Client: My target is a DUF402 domain-containing protein from Eubacteriales: MKRKFLDGRNWTWLEKYTYEIKYIEDLFEGYISFLKIESVKEKLVVDYDDRPNVCLCDDGYKGLIFLPDHEKWCASAVFDREGKFVEIYFDIIKGAGVNEEEIPYFDDLYLDVVMTADTKLRILDEEELEEALEVGDITKEDYDMAYATSKKVIEEIIPNEAFTMDFFRRYLNQFESEK

My starting minibinder is: QRYLNFDSLEEMKAAYDEYKRELEESEAAEEAGDEEGALSPAEEFDLVVALNMLRHMIAKAEAAQ

Computed backbone of the complex, before any changes:
Amino acid sequence: MKRKFLDGRNWTWLEKYTYEIKYIEDLFEGYISFLKIESVKEKLVVDYDDRPNVCLCDDGYKGLIFLPDHEKWCASAVFDREGKFVEIYFDIIKGAGVNEEEIPYFDDLYLDVVMTADTKLRILDEEELEEALEVGDITKEDYDMAYATSKKVIEEIIPNEAFTMDFFRRYLNQFESEK
Amino acid sequence: QRYLNFDSLEEMKAAYDEYKRELEESEAAEEAGDEEGALSPAEEFDLVVALNMLRHMIAKAEAAQ
């Protein structure tokens, strides 16, 4: 399991950026982080099915990482330099906390669900979850919870437009207006 | 993983209906406390992913008609 932090340190393609973290009480209670990306080491480009050369991150992009208190997922939304939605990425998690520097973190359970702007879903790292169970790095309870949470993300969280379409847009606008 | 290789819109729709029925039956078994009748969380997840993929495939095929 890999520990990930809300200060953007795990976004290793970033060269220069700032971050701001707030605790919020909204559709969910939890921590939200705004990453203002000044520069990247290299553009993050992927090829999707019939859409090659999709840029997921470049100079001037914006990231929002949301870690709710009582869920088993963390959501990361990416917007391009013009504020257009690029993707939302769900990490499935075992647990979360706050470190000595007051930075929120979570422990990643491998399985990820991604929705791109075309609303297509991708499931990532399912083989790593299977391997982790086989070698005893996680319990059967962790394994079953990862799949159950991923089902909830697809059936309940992603279709909730108040969250996937409006919530992240509202916080992006709020963070950008504070400057 | 669920089978998703279909030659026609009619086959896609039939698969969607069958996978939806399987998922609903598993969820009903869970509600009734029948753990032997319920699929595992991984198996239910596979059905949810397959249903999502079929929805997109059906929409694309209908737009092409």

Where do they meet?

Consultant: The structures and outcomes here are a model's informed guesses, not measurements. The binder's second helix lies across target strand residues Thr119 to Ile123 and a helical face from Asp144 to Glu155. Binder Phe45 sits centrally, against target Ile123, Tyr147, Ser150, Lys151 and Ile154. From the binder's first helix, Glu27 forms a salt bridge with target Lys151. We'll call the best design so far the template.

Client: Would E30L with H56K be a gain or a loss for binding?

Consultant: A large predicted loss. Binder Glu30 has no lasting target contact, while His56 hydrogen-bonds to the backbone of target Thr119 and rests against Thr119 and Lys120. The variant has no reliable placement. Losing that bond may matter, but this trial cannot separate the edits.

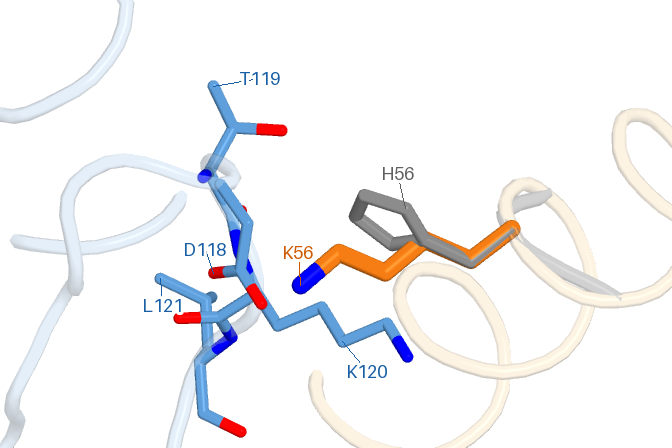
H56K overlaid on the template's pose near target Asp118, Thr119, Lys120 and Leu121, with the old side chain gray, the new orange and target residues blue. These views use one predicted model apiece and draw its polar contacts as dashes; only those that persist from model to model count as bonds in the text.

Client: Briefly, what is the expected effect of V48A with H56Q?

Consultant: They are expected to enhance binding, and both enter the template. Binder Val48 touches target Lys151, Ile154 and Glu155, whereas alanine keeps only Glu155. Gln56 sheds histidine's packing but preserves the backbone hydrogen bond, and binder Leu23 now reaches target Lys151. Less bulk may let the helices settle better, though neither edit alone can take the credit.

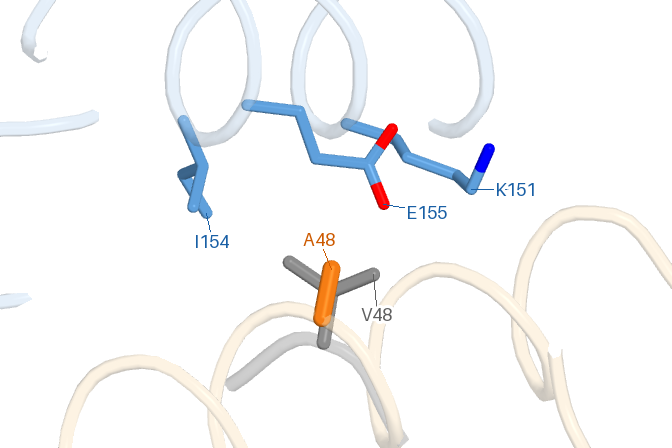
V48A beside target Lys151, Ile154 and Glu155.

Client: Is E44K a gain or a loss, in your view?

Consultant: Seemingly a large loss, going by the prediction. Binder Glu44 lies against target Lys151, and with lysine there, no convincing complex emerges. Placing one positive charge beside another probably causes repulsion.

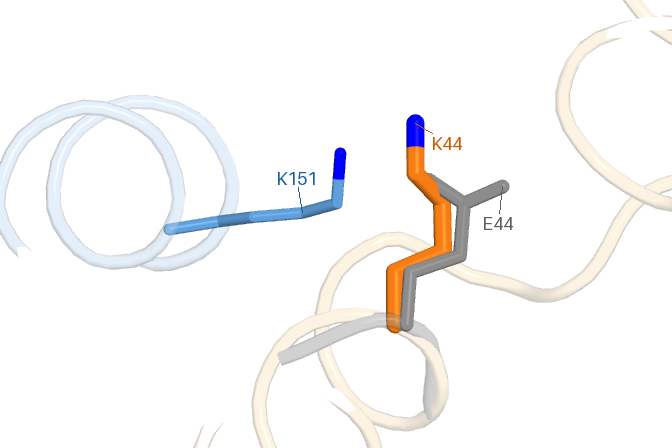
E44K overlaid on the template's pose beside target Lys151.

Client: Any binding benefit from A48L?

Consultant: None. It's a major predicted liability. Binder Ala48 fits against target Glu155, while the leucine variant finds no dependable fit. I infer that there is too little room for a large side chain.

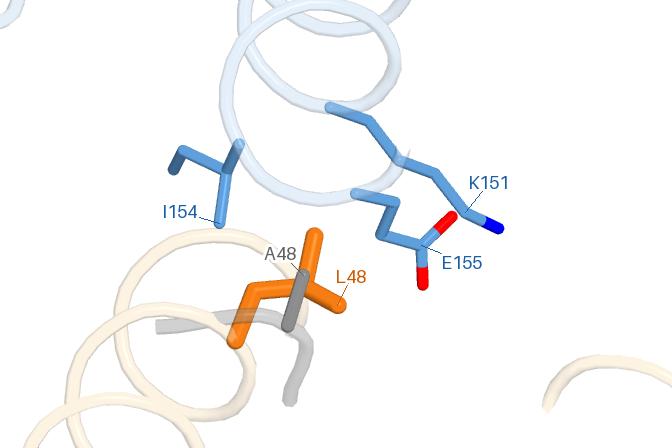
A48L with target Lys151, Ile154 and Glu155.

Client: Should I expect N52V to boost binding?

Consultant: Yes, a boost is predicted, and Val52 joins the template. Both the old and new binder residues touch target Leu121. Valine probably suits that greasy neighbor better than asparagine, whose polar amide is costly to bury without hydrogen-bond partners.

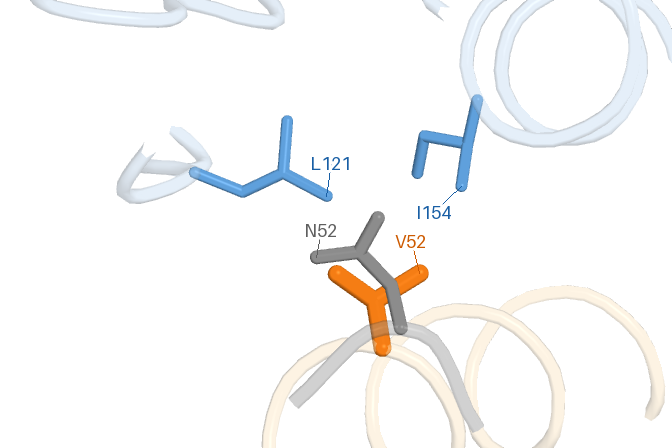
N52V near target Leu121 and Ile154.

Client: So if I introduce E27L, does binding go down?

Consultant: Yes, predicted binding drops sharply. Binder Glu27 pairs with target Lys151, although it also sits near the negative Glu155. Leucine removes both charge interactions, and the binder's placement becomes uncertain. The salt bridge apparently outweighs the repulsion.

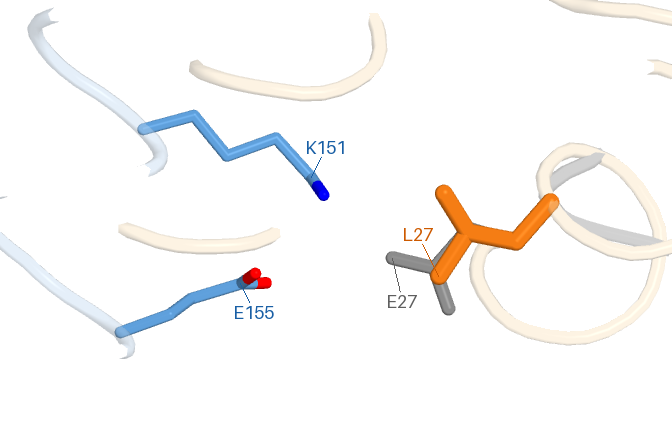
E27L overlaid on the template's pose near target Lys151 and Glu155.

Client: Would A48P be a gain or a loss?

Consultant: A large computed loss. In this template, binder Ala48 touches target Lys151 and Glu155; with proline, no clear binding arrangement appears. Proline lacks the backbone hydrogen a helix needs, so it probably distorts the second helix.

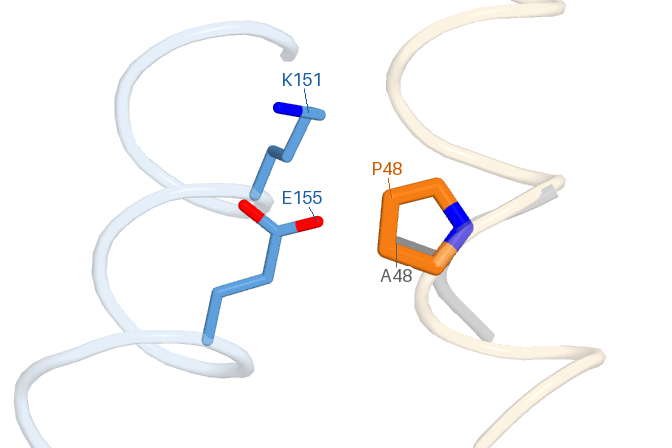
A48P overlaid on the template's pose beside target Lys151 and Glu155.

Client: For my report, what is the expected effect of P41V?

Consultant: It is expected to diminish binding. Binder Pro41 rests on target Asp144, and valine adds Tyr143 and Tyr147, so the contacts don't explain the decline. Perhaps proline's rigidity helps shape the start of the second helix.

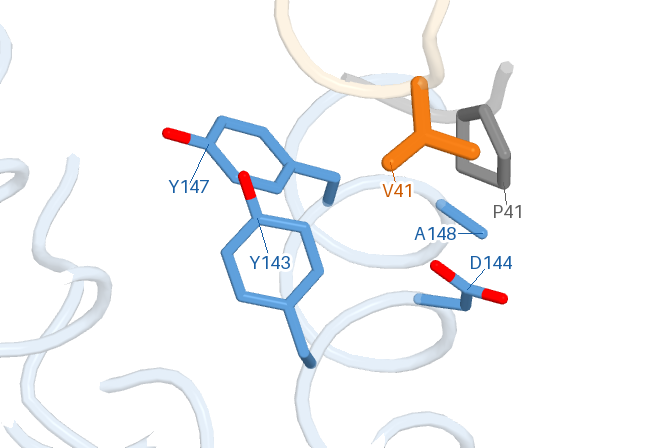
P41V among target Tyr143, Asp144, Tyr147 and Ala148.

Client: Do you see Q56T as a gain or a loss?

Consultant: Seemingly a loss, as modelled. Binder Gln56 hydrogen-bonds to the backbone of target Thr119, whereas threonine makes no persistent contact. It is polar too, but probably too short to span the gap.

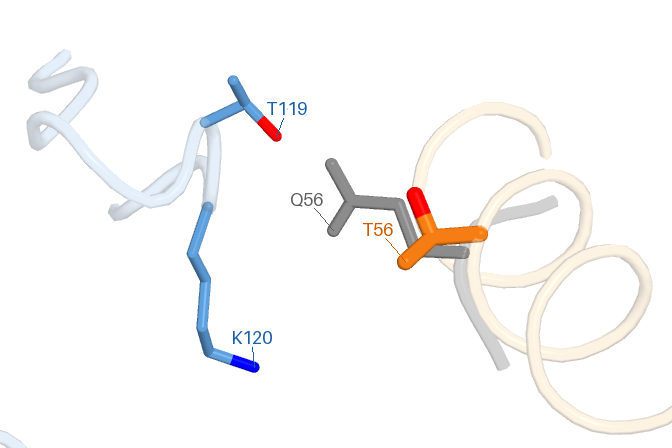
Q56T near target Thr119 and Lys120.

Client: Any benefit from M53V?

Consultant: None. It's predicted to be a serious liability. Binder Met53 only grazes target Leu121, and valine loses even that. So faint a contact hardly explains the size of the drop; valine's weaker preference for helices may contribute.

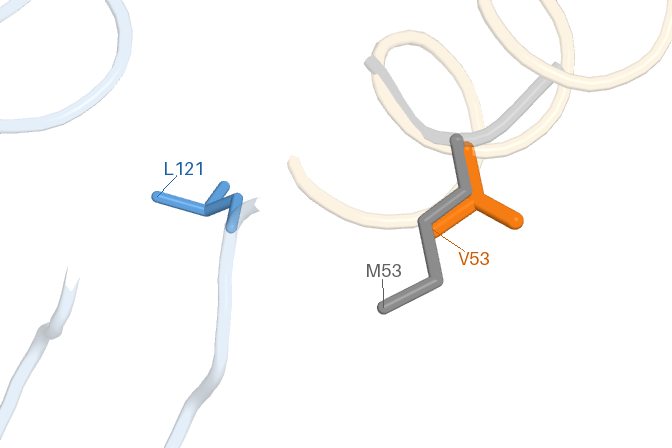
M53V near target Leu121.

Client: Should I expect a boost from M53F?

Consultant: No, expect essentially no change, so the template keeps Met53. Phenylalanine lies more fully against target Leu121 than methionine does, but the added contact brings no evident advantage.

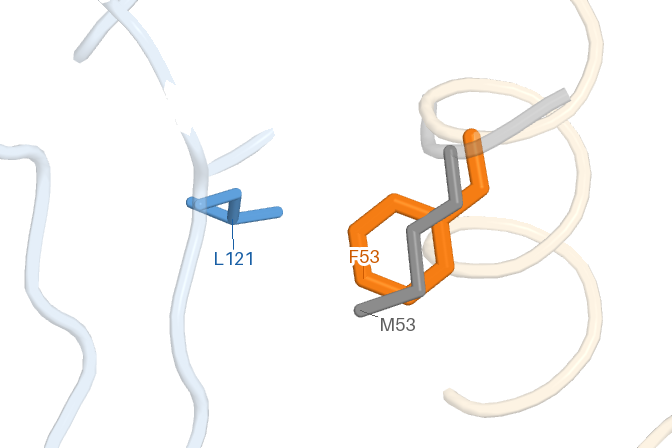
M53F beside target Leu121.

Client: If I introduce Q1F and P41L together, does binding go down?

Consultant: Yes, it drops steeply in the prediction. Binder Gln1, in a loop, brushes target Glu126, while phenylalanine lies against Ile123. Binder Leu41 keeps proline's contact with target Asp144. These contacts don't account for the loss. Replacing proline is a suspect, given P41V, but neither edit is isolated here.

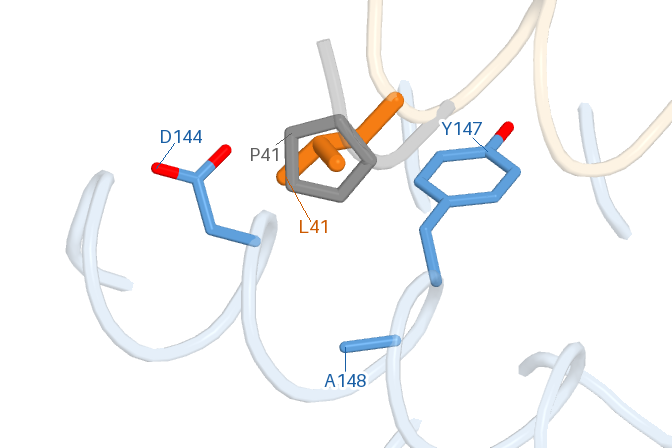
P41L with target Asp144, Tyr147 and Ala148.

Client: Would P41V with F45I be a gain or a loss?

Consultant: A large predicted loss. The template has Pro41 on target Asp144 and Phe45 bridging the target's strand and helix; the variant has no trustworthy docking position. P41V alone hurts less, which suggests that isoleucine adds damage by failing to fill the aromatic ring's space.

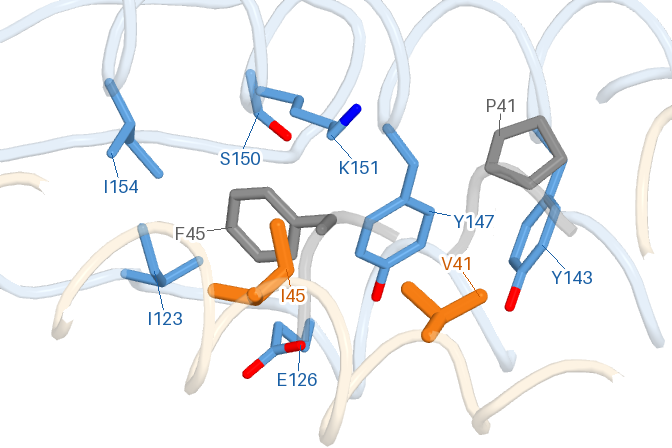
F45I and P41V among target Ile123, Glu126, Tyr143, Tyr147, Ser150, Lys151 and Ile154.

Client: In short, what should A42K do?

Consultant: It is expected to enhance binding, and the template takes Lys42. Like alanine, it touches target Tyr147. Its longer chain may cover the ring better, and its charge may suit the acidic target residues Glu126 and Glu130, though no salt bridge is predicted.

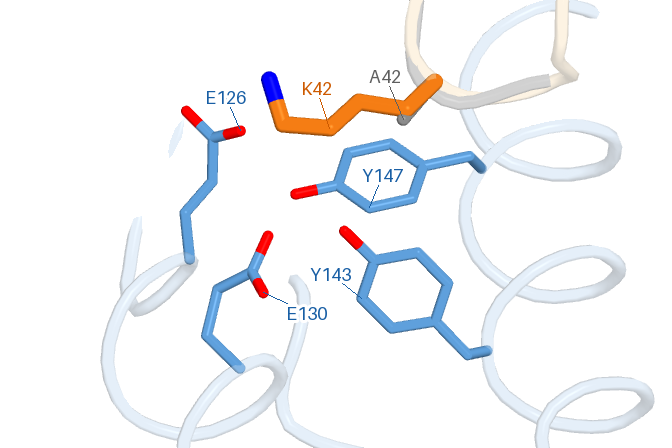
A42K with target Glu126, Glu130, Tyr143 and Tyr147.

Client: Is L23D a gain or a loss, in your view?

Consultant: Seemingly a loss, by the prediction. Binder Leu23 leans on target Lys151, while aspartate gives that up and puts negative charge near target Glu155. Binder Glu44 gains a salt bridge to Lys151, but Glu27 loses its own, along with its proximity to Glu155. Lost packing and new repulsion plausibly tip the balance.

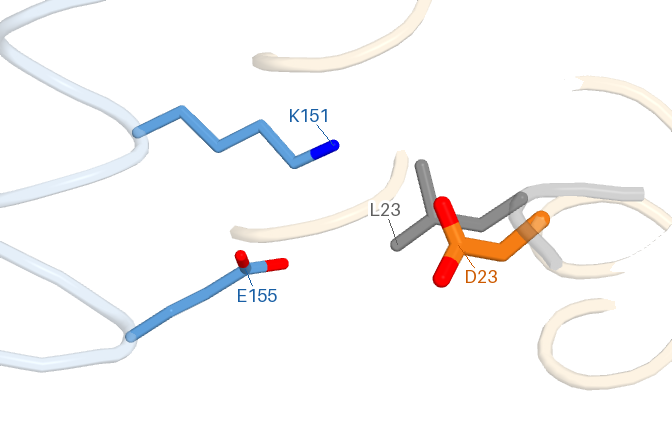
L23D near target Lys151 and Glu155.

Client: Which design comes out best?

Consultant: The one carrying A42K, V48A, N52V and H56Q, predicted to bind far better than the start: QRYLNFDSLEEMKAAYDEYKRELEESEAAEEAGDEEGALSPKEEFDLAVALVMLRQMIAKAEAAQ

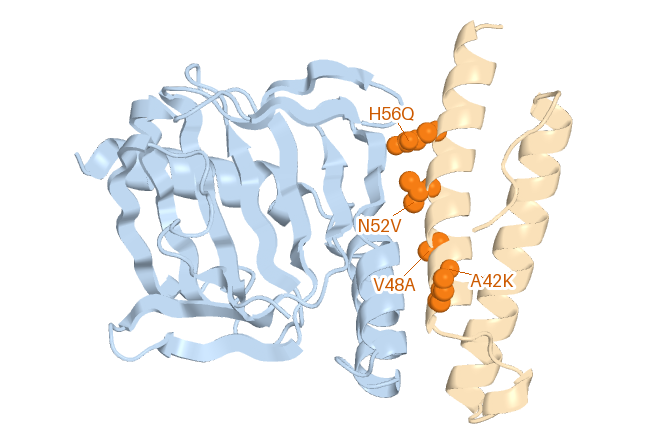
The whole final complex, with the target pale blue, the binder pale orange and side chains that differ from the start as orange spheres.

Client: So what does this target want from a binder?

Consultant: The predictions favor a nonpolar center, with the binder's aromatic Phe45 between strand and helix, Val49 on target Ile123 and Val52 on target Leu121. They favor surrounding target Lys151 with the binder's acidic Glu27 and Glu44 and nonpolar Leu23. Elsewhere on the binder, they prefer proline at 41, lysine at 42 against target Tyr147, a small alanine at 48, methionine or phenylalanine at 53, and a side chain like glutamine at 56 that can hydrogen-bond to the target's Thr119 backbone. They argue against removing the charge at 27 or reversing it at 44, aspartate at 23, bulk or proline at 48, and short, branched side chains at 53 or 56.